A histidine on one strand of the target marks this site, with hydrophobic side chains and several acidic residues around it. The target is the IIA component of a glucose-subfamily PTS system from Enterococcus, and the binder is a nanobody of 126 residues.

Target sequence: MTELFSVGSGRLVNLSEVEDEVFSQKMLGDGYGLLTDDTKLYSPVSGTVSMVYDTGHALGIQAEDGTEILIHVGIDTVELDRSVFDPKVRPGDKVDQKTVLTVVNWQRIQENGYDATVLVVSLGKQVARLASSEWISQGVPVVKVLP

Starting nanobody: EVQLVESGGGLVQAGDSLRLSCTASGRIDKYDPIAWFRQAPGKEREFVSVIFPEVGKADYADSVRGRFSISADSAKNTVYLQMNSLKPEDTAVYYCAVLPLSFVSRLRSANVYEHWGQGTQVTVSS

Modelled complex:
Amino acid sequence: MTELFSVGSGRLVNLSEVEDEVFSQKMLGDGYGLLTDDTKLYSPVSGTVSMVYDTGHALGIQAEDGTEILIHVGIDTVELDRSVFDPKVRPGDKVDQKTVLTVVNWQRIQENGYDATVLVVSLGKQVARLASSEWISQGVPVVKVLP
Amino acid sequence: EVQLVESGGGLVQAGDSLRLSCTASGRIDKYDPIAWFRQAPGKEREFVSVIFPEVGKADYADSVRGRFSISADSAKNTVYLQMNSLKPEDTAVYYCAVLPLSFVSRLRSANVYEHWGQGTQVTVSS
């Protein structure tokens, strides 16, 4: 059963609290949000990179059980230029919780007034919370993906 | 580059049903939502419905909720809009469009969609 680990150290945010209706209503699926100062974001799961968006703001990972995991950095951040996101992986790459997925310039996101919440979503799945505290370290389990 | 082709439009009477198809050529990212918009004469393009094809989740404009149903067949690279209980007010050119995932917070706004079909006319006579 797939567990999703924290992609960085910071404050966990429930998806229901995100101001974006697609994420808050879980239209893509369930997961967690994270507010972090970490410039490096790590994979939440062991798997294979399925997609990296051209702007670098989002990418997908297929876990070994076939579950698709979306990592979406911020809200509406596709509007930012490529200098904000520096993806370190390509489609087909194998990753685990120690693999850096992307490097993020948080100052550029915040200076432009964008919501910087990192969204980690299991497509079409529900999750059960594993983490008990609001603050979490990178690489600690946050949720378990339900069948 | 993706290209979208709508089909299934026509002339029907109020109360009839009609099924529109949107077939993509080229690659659609499985995470990108696909939407239907419509434009009546003299009006702006308005949101009708959207689907996230990988998940099957859908949303609708209030004016069509309960009457229209959107679905996807990923094997055929096709999205369908089933329109039941059609009204004269539904008369419009219907367009399908693909939205990059990053604009999903604005999925109801036509101006964030990058790829559009040519449209198919639906005319509902009273």

Residues are numbered sequentially along each chain, without an antibody numbering scheme. Every structure and outcome here comes from computational prediction, and nothing has been measured in an assay.

The histidine is the target's H72, which initially touches the binder's L101 in CDR3. The rest of that loop reaches from the target's D20, V22 and F23 to its V78 and E79. CDR2 rests against the target's M27 and L28, and CDR1 lies near its M51, Y53 and E68. Each variant carries substitutions in the binder and is compared with the baseline, the best design so far.

## Variant 1: L107Y

Honestly, the L107Y mutant looks like an improvement in the prediction. Leucine at this CDR3 position touches the target's V22. Tyrosine keeps that contact and adds a hydrogen bond to the target's E21, plausibly suiting a spot where a hydrophobic side chain adjoins a carboxylate.

The pose also shifts, so the gain may not be purely local. The binder's R108 forms a salt bridge with E21, its K57 bonds to the target's Q25 backbone and its V55 meets M27, while its S105 loses a hydrogen bond to D76. This variant becomes the baseline.

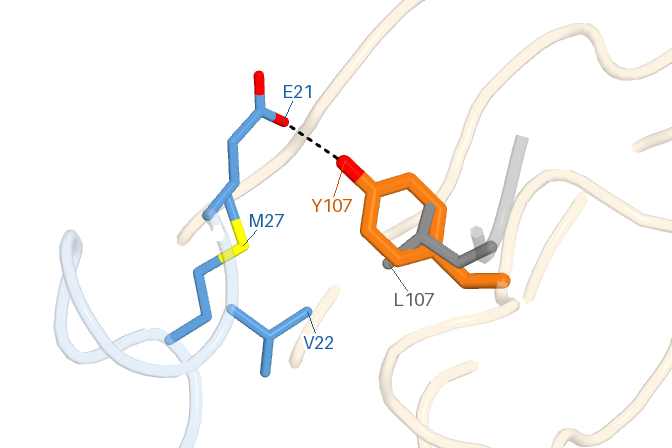
L107Y is shown with the old side chain in gray, the new one in orange and the target's E21, V22 and M27 in blue. These views use one predicted model apiece and draw its polar contacts as dashes; only those that persist from model to model count as bonds in the text.

## Variant 2: S102K

When S102K is modeled, the complex is stabilized. Serine, in CDR3, sits against the target's Y53. Lysine stays there, forms a salt bridge with the target's D54 and makes a backbone hydrogen bond to its H57. A long, positive side chain seems well matched to an aromatic ring beside an acid. K102 is carried forward.

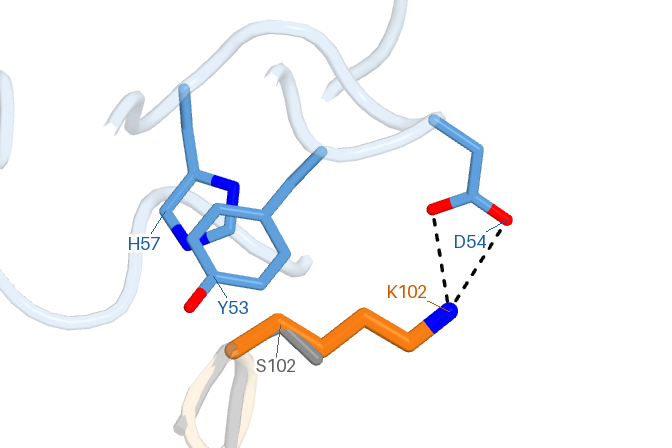
S102K is shown with the target's Y53, D54 and H57.

## Variant 3: D59N and F103Y

With D59N and F103Y, the binder is predicted to rank above the baseline. In CDR2, D59 holds a negative charge close to the target's E21, and asparagine replaces that repulsion with a hydrogen bond. The binder's Y107 also settles against E21. In CDR3, tyrosine at 103 touches the target's V78 just as phenylalanine does. Charge relief is the more obvious explanation, but neither substitution is tested alone. Both are kept.

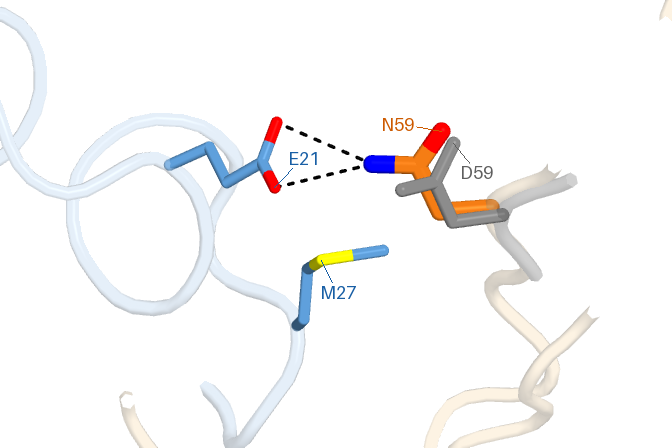
D59N is shown with the target's E21 and M27.

## Variant 4: S105L

The S105L mutant looks like a wash in the model. Serine, in CDR3, hydrogen-bonds to the target's D20. Leucine gives up that bond and nestles among D20, V22, F23, H72 and I75. The binder's K102 gains contact with the target's V78, while its V104 loses F23. The new packing may merely offset what is lost, and the baseline keeps serine.

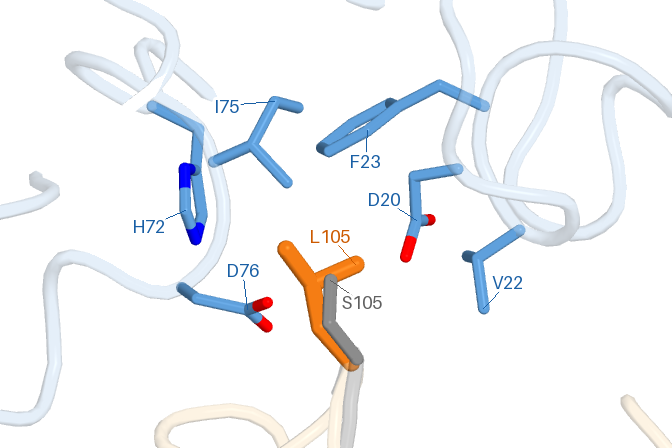
S105L is shown with the target's D20, V22, F23, H72, I75 and D76.

## Variant 5: L101M

When L101M is modeled, the complex is essentially unaffected. In the current pose, this CDR3 leucine leans on the target's L28. The more flexible methionine also reaches Y53 and L123, but the binder's V104 again loses the target's F23. Touching more residues brings no clear benefit here, and the baseline stands.

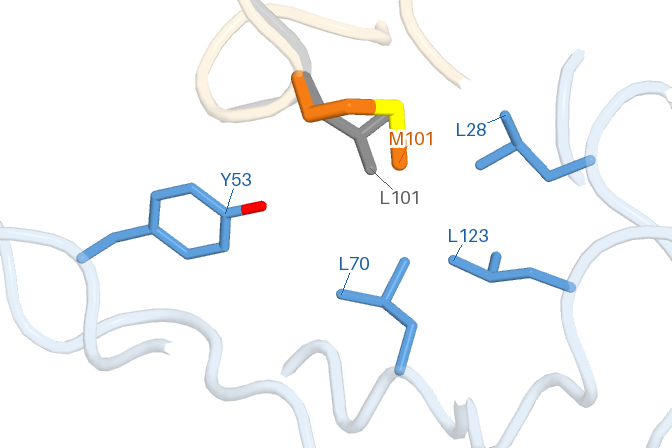
L101M is shown with the target's L28, Y53, L70 and L123.

## Variant 6: L101M, S105L and R106K

With L101M, S105L and R106K together, the binder likely ranks above the baseline in predicted binding. M101 touches the target's L28, and L105 occupies the same hollow beside H72 as in variant 4. At 106, also in CDR3, lysine preserves arginine's salt bridge to the target's E79 and adds close contact with V78 and E79. The binder's K102 again gains V78, and its V104 loses F23.

The first two substitutions are each neutral alone, but R106K is never isolated, so the gain could come from lysine or from the combination. All three enter the baseline.

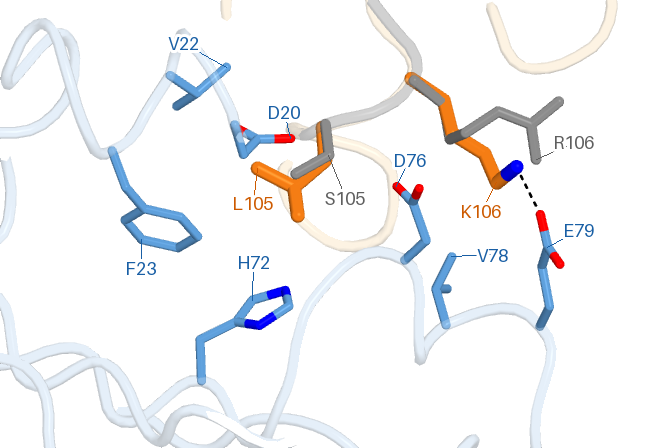
S105L and R106K are shown with the target's D20, V22, F23, H72, D76, V78 and E79.

## Variant 7: L105F

Honestly, the L105F mutant looks like a large step backward in the prediction. Phenylalanine retains leucine's contacts with the target's D20, F23, H72 and I75, but trades V22 for D76. The binder's V104 picks up V22, and its K106 loses V78. A rigid ring may fit this hollow poorly and disturb its neighbors in the loop. Leucine stays.

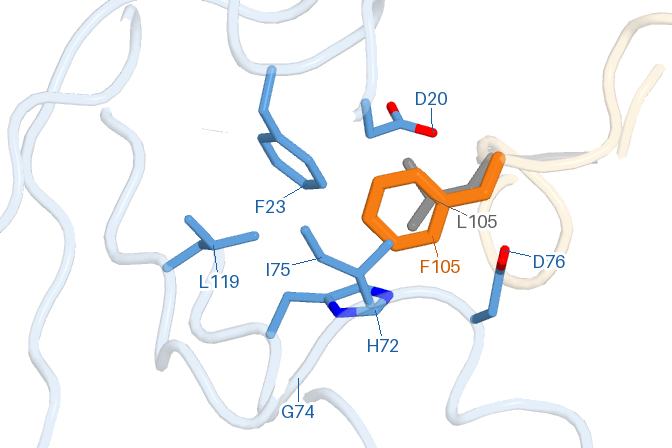
L105F is shown with target residues including D20, F23, H72, I75 and D76.

## Variant 8: K102D

When K102D is modeled, the complex is destabilized. Aspartate still touches the target's Y53 and makes a backbone hydrogen bond to H57, while the binder's M101 gains Y53. However, the V78 contact disappears, and the salt bridge with the target's D54 becomes a close pairing of like charges. Together with variant 2, this suggests that positive charge matters here. Lysine is retained.

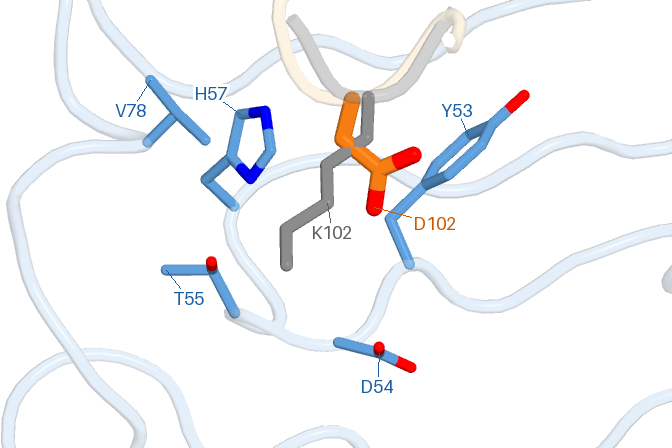
K102D is shown with the target's Y53, D54, T55, H57 and V78.

## Variant 9: Y31F and K57N

With Y31F and K57N, the binder is expected to rank below the baseline. In CDR1, phenylalanine keeps tyrosine's contacts with the target's E68 and L123. In CDR2, the shorter asparagine still touches the target's M27, but bonds to the backbone of K26 and M27 instead of Q25.

Nearby, the binder's F52 loses V22 and its V55 exchanges M27 for G124, while M101 gains Y53 and Y107 gains M27. Rearranged CDR2 packing may be the cost, though the two substitutions cannot be separated. Neither is kept.

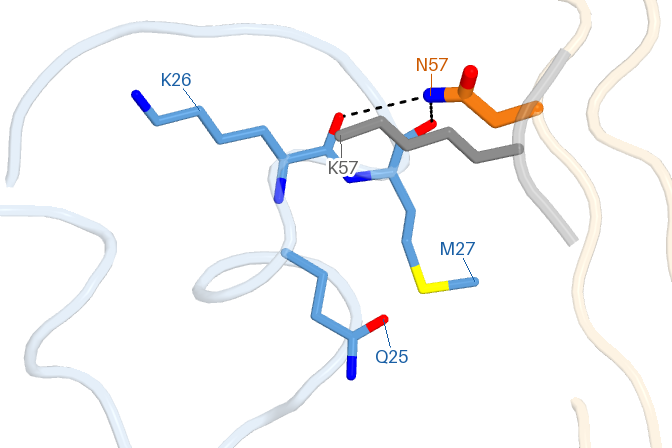
K57N is shown with the target's Q25, K26 and M27.

## Variant 10: Y31K, E54D and K106N

The mutant carrying Y31K, E54D and K106N looks like a wash in the model. Lysine at 31 has no lasting contact, giving up the target's E68 and L123. The binder's position 54, in CDR2, only grazes the target with either acid. Asparagine at 106 loses the salt bridge to the target's E79 and just brushes D76 and V78. These contacts appear dispensable, although opposing effects could be hidden. The baseline is unchanged.

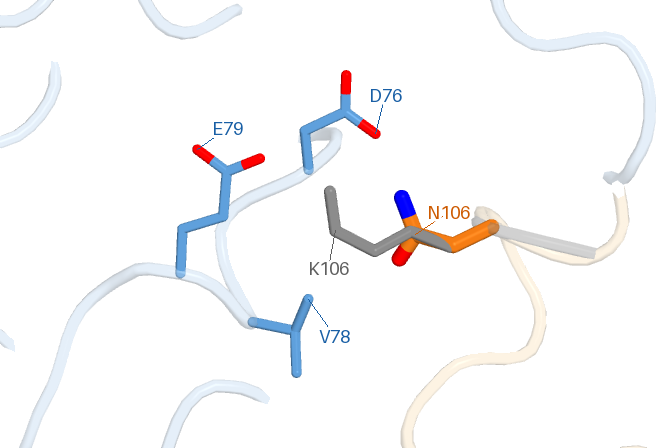
K106N is shown with the target's D76, V78 and E79.

## Variant 11: A110P

When A110P is modeled, the complex is about as stable as before. Neither alanine nor proline at this CDR3 position stays in touch with the target. Proline restricts the backbone, which the loop apparently tolerates without gaining anything. Alanine remains.

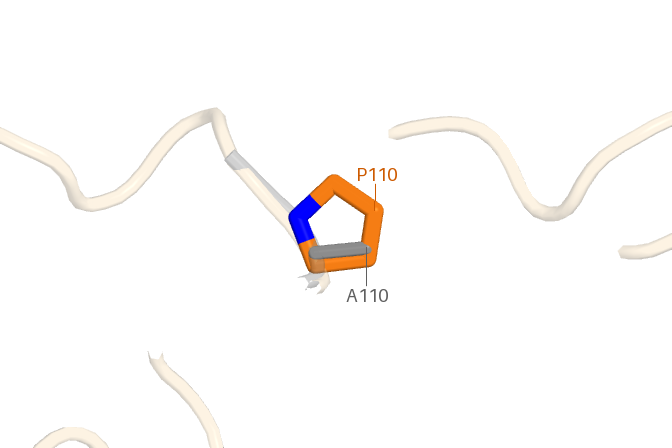
A110P is shown with no target residue close enough to be drawn.

## Variant 12: Y31E and K106S

With Y31E and K106S, the binder is predicted to rank alongside the baseline. Glutamate at 31 leaves the target's E68 and L123, and serine at 106 leaves V78 and E79, salt bridge included. The binder's E54 gains contact with the target's G124. As in variant 10, an attractive-looking salt bridge goes at no evident cost, perhaps because water competes well for such charges. Neither substitution is adopted.

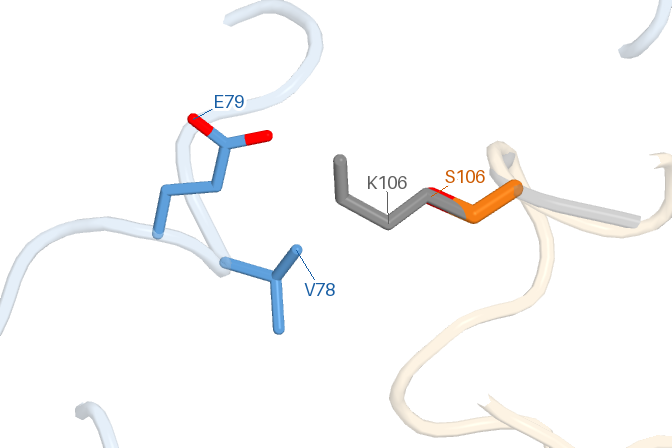
K106S is shown with the target's V78 and E79.

## Variant 13: K57A and L105I

Honestly, the K57A and L105I double mutant looks like a major step backward in the prediction. Alanine still touches the target's M27 but loses the hydrogen bond to the Q25 backbone. Isoleucine keeps the target's D20, F23 and I75, loses V22 and H72, and meets D76. It branches closer to the backbone than leucine does, which may spoil the fit. Either substitution or both could be responsible, and both are discarded.

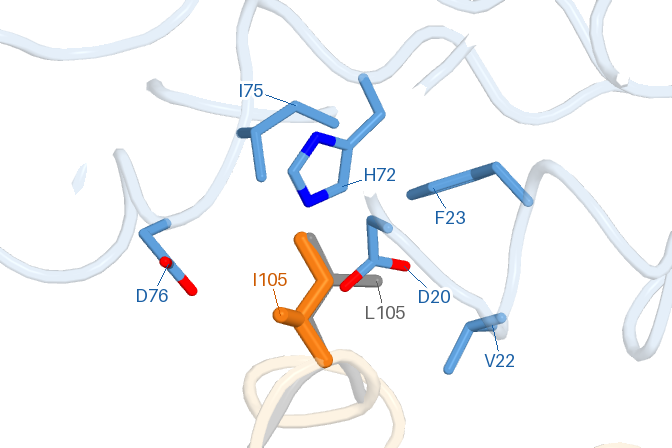
L105I is shown with the target's D20, V22, F23, H72, I75 and D76.

## Variant 14: K102I and V104L

When K102I and V104L are modeled, the complex is strongly destabilized. Isoleucine keeps the target's Y53 and V78 but cannot form the salt bridge with D54. Leucine at 104, in CDR3, adds the target's V22 to valine's contact with L28, and the binder's K106 loses V78. The missing charge fits the earlier results at 102, though crowding from the larger residue at 104 may also contribute. The baseline stands.

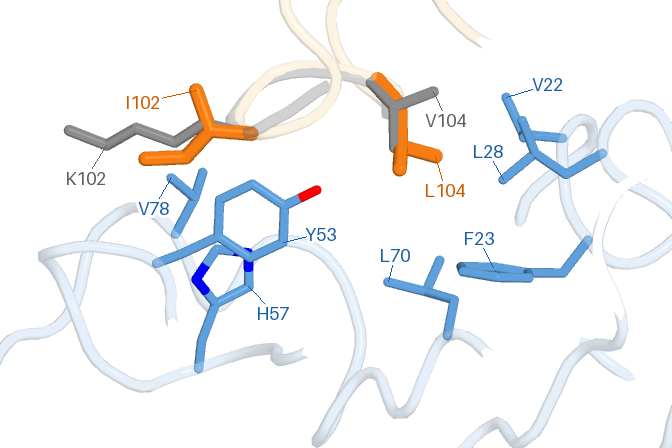
K102I and V104L are shown with the target's V22, F23, L28, Y53, H57, L70 and V78.

## Variant 15: K57R and M101L

With K57R and M101L, the binder likely falls below the baseline in predicted binding. Arginine reproduces lysine's hydrogen bond to the target's Q25 backbone and its contact with M27. Leucine, the original residue at 101, touches the target's L28 as methionine does. The contacts do not explain the decline, and neither substitution is kept.

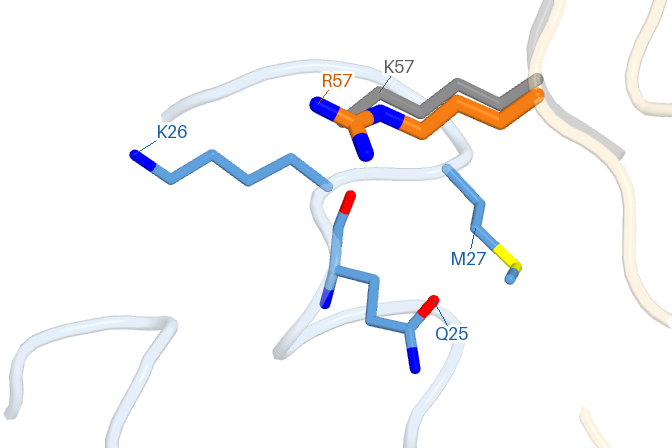
K57R is shown with the target's Q25, K26 and M27.

## Variant 16: Y103W

The Y103W mutant looks like a wash in the model. Tryptophan rests on the target's V78 as tyrosine does, and the binder's K106 gains a salt bridge to the target's D76. The larger ring finds no new partner, which may be why it adds little. Tyrosine stays.

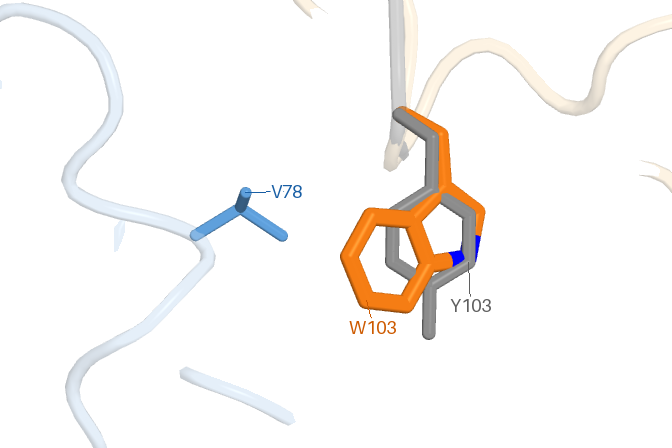
Y103W is shown with the target's V78.

## What this target wants from a binder

The best design is variant 6, which carries D59N, L101M, S102K, F103Y, S105L, R106K and L107Y. It is predicted to bind far better than the starting nanobody, and its interface is modeled with confidence.

Final nanobody: EVQLVESGGGLVQAGDSLRLSCTASGRIDKYDPIAWFRQAPGKEREFVSVIFPEVGKANYADSVRGRFSISADSAKNTVYLQMNSLKPEDTAVYYCAVLPMKYVLKYRSANVYEHWGQGTQVTVSS

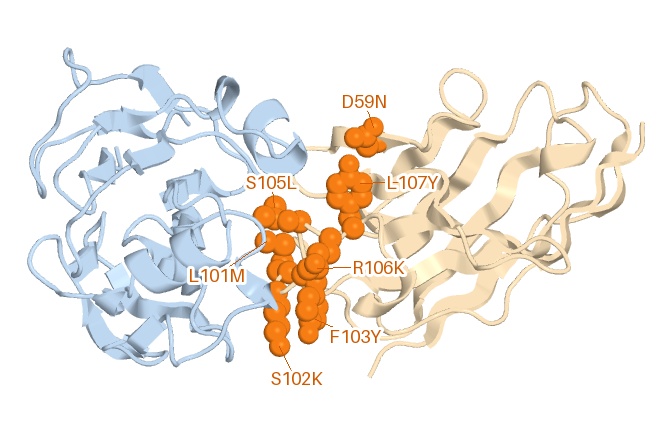
The final complex is shown with the target in pale blue, the binder in pale orange and the side chains that differ from the start as orange spheres.

The predictions favor a binder that covers the hydrophobic surface while accommodating the acids around it. The clearest preferences are lysine at 102, paired with the target's D54, and tyrosine at 107, spanning its E21 and V22. Around E21, the favored design also has a neutral hydrogen-bonding residue at 59 and arginine at 108.

In the hollow by the target's H72, the predictions favor leucine at 105 over phenylalanine and possibly isoleucine, although leucine alone does no better than serine. The binder's F52, V55, M101 and V104 supply hydrophobic cover for the stretch from the target's V22 to L28, and an aromatic ring at 103 covers V78. Lysine is the safest choice at 57, though its replacements all come with other substitutions. Positions 31, 54, 106 and 110 appear tolerant.

The predictions argue against placing acids beside the target's D54 and probably E21, removing the positive charge at 102, or adding bulk at 105 beyond leucine. Throughout this site, matching charge and shape seems to count for more than simply touching more of the target.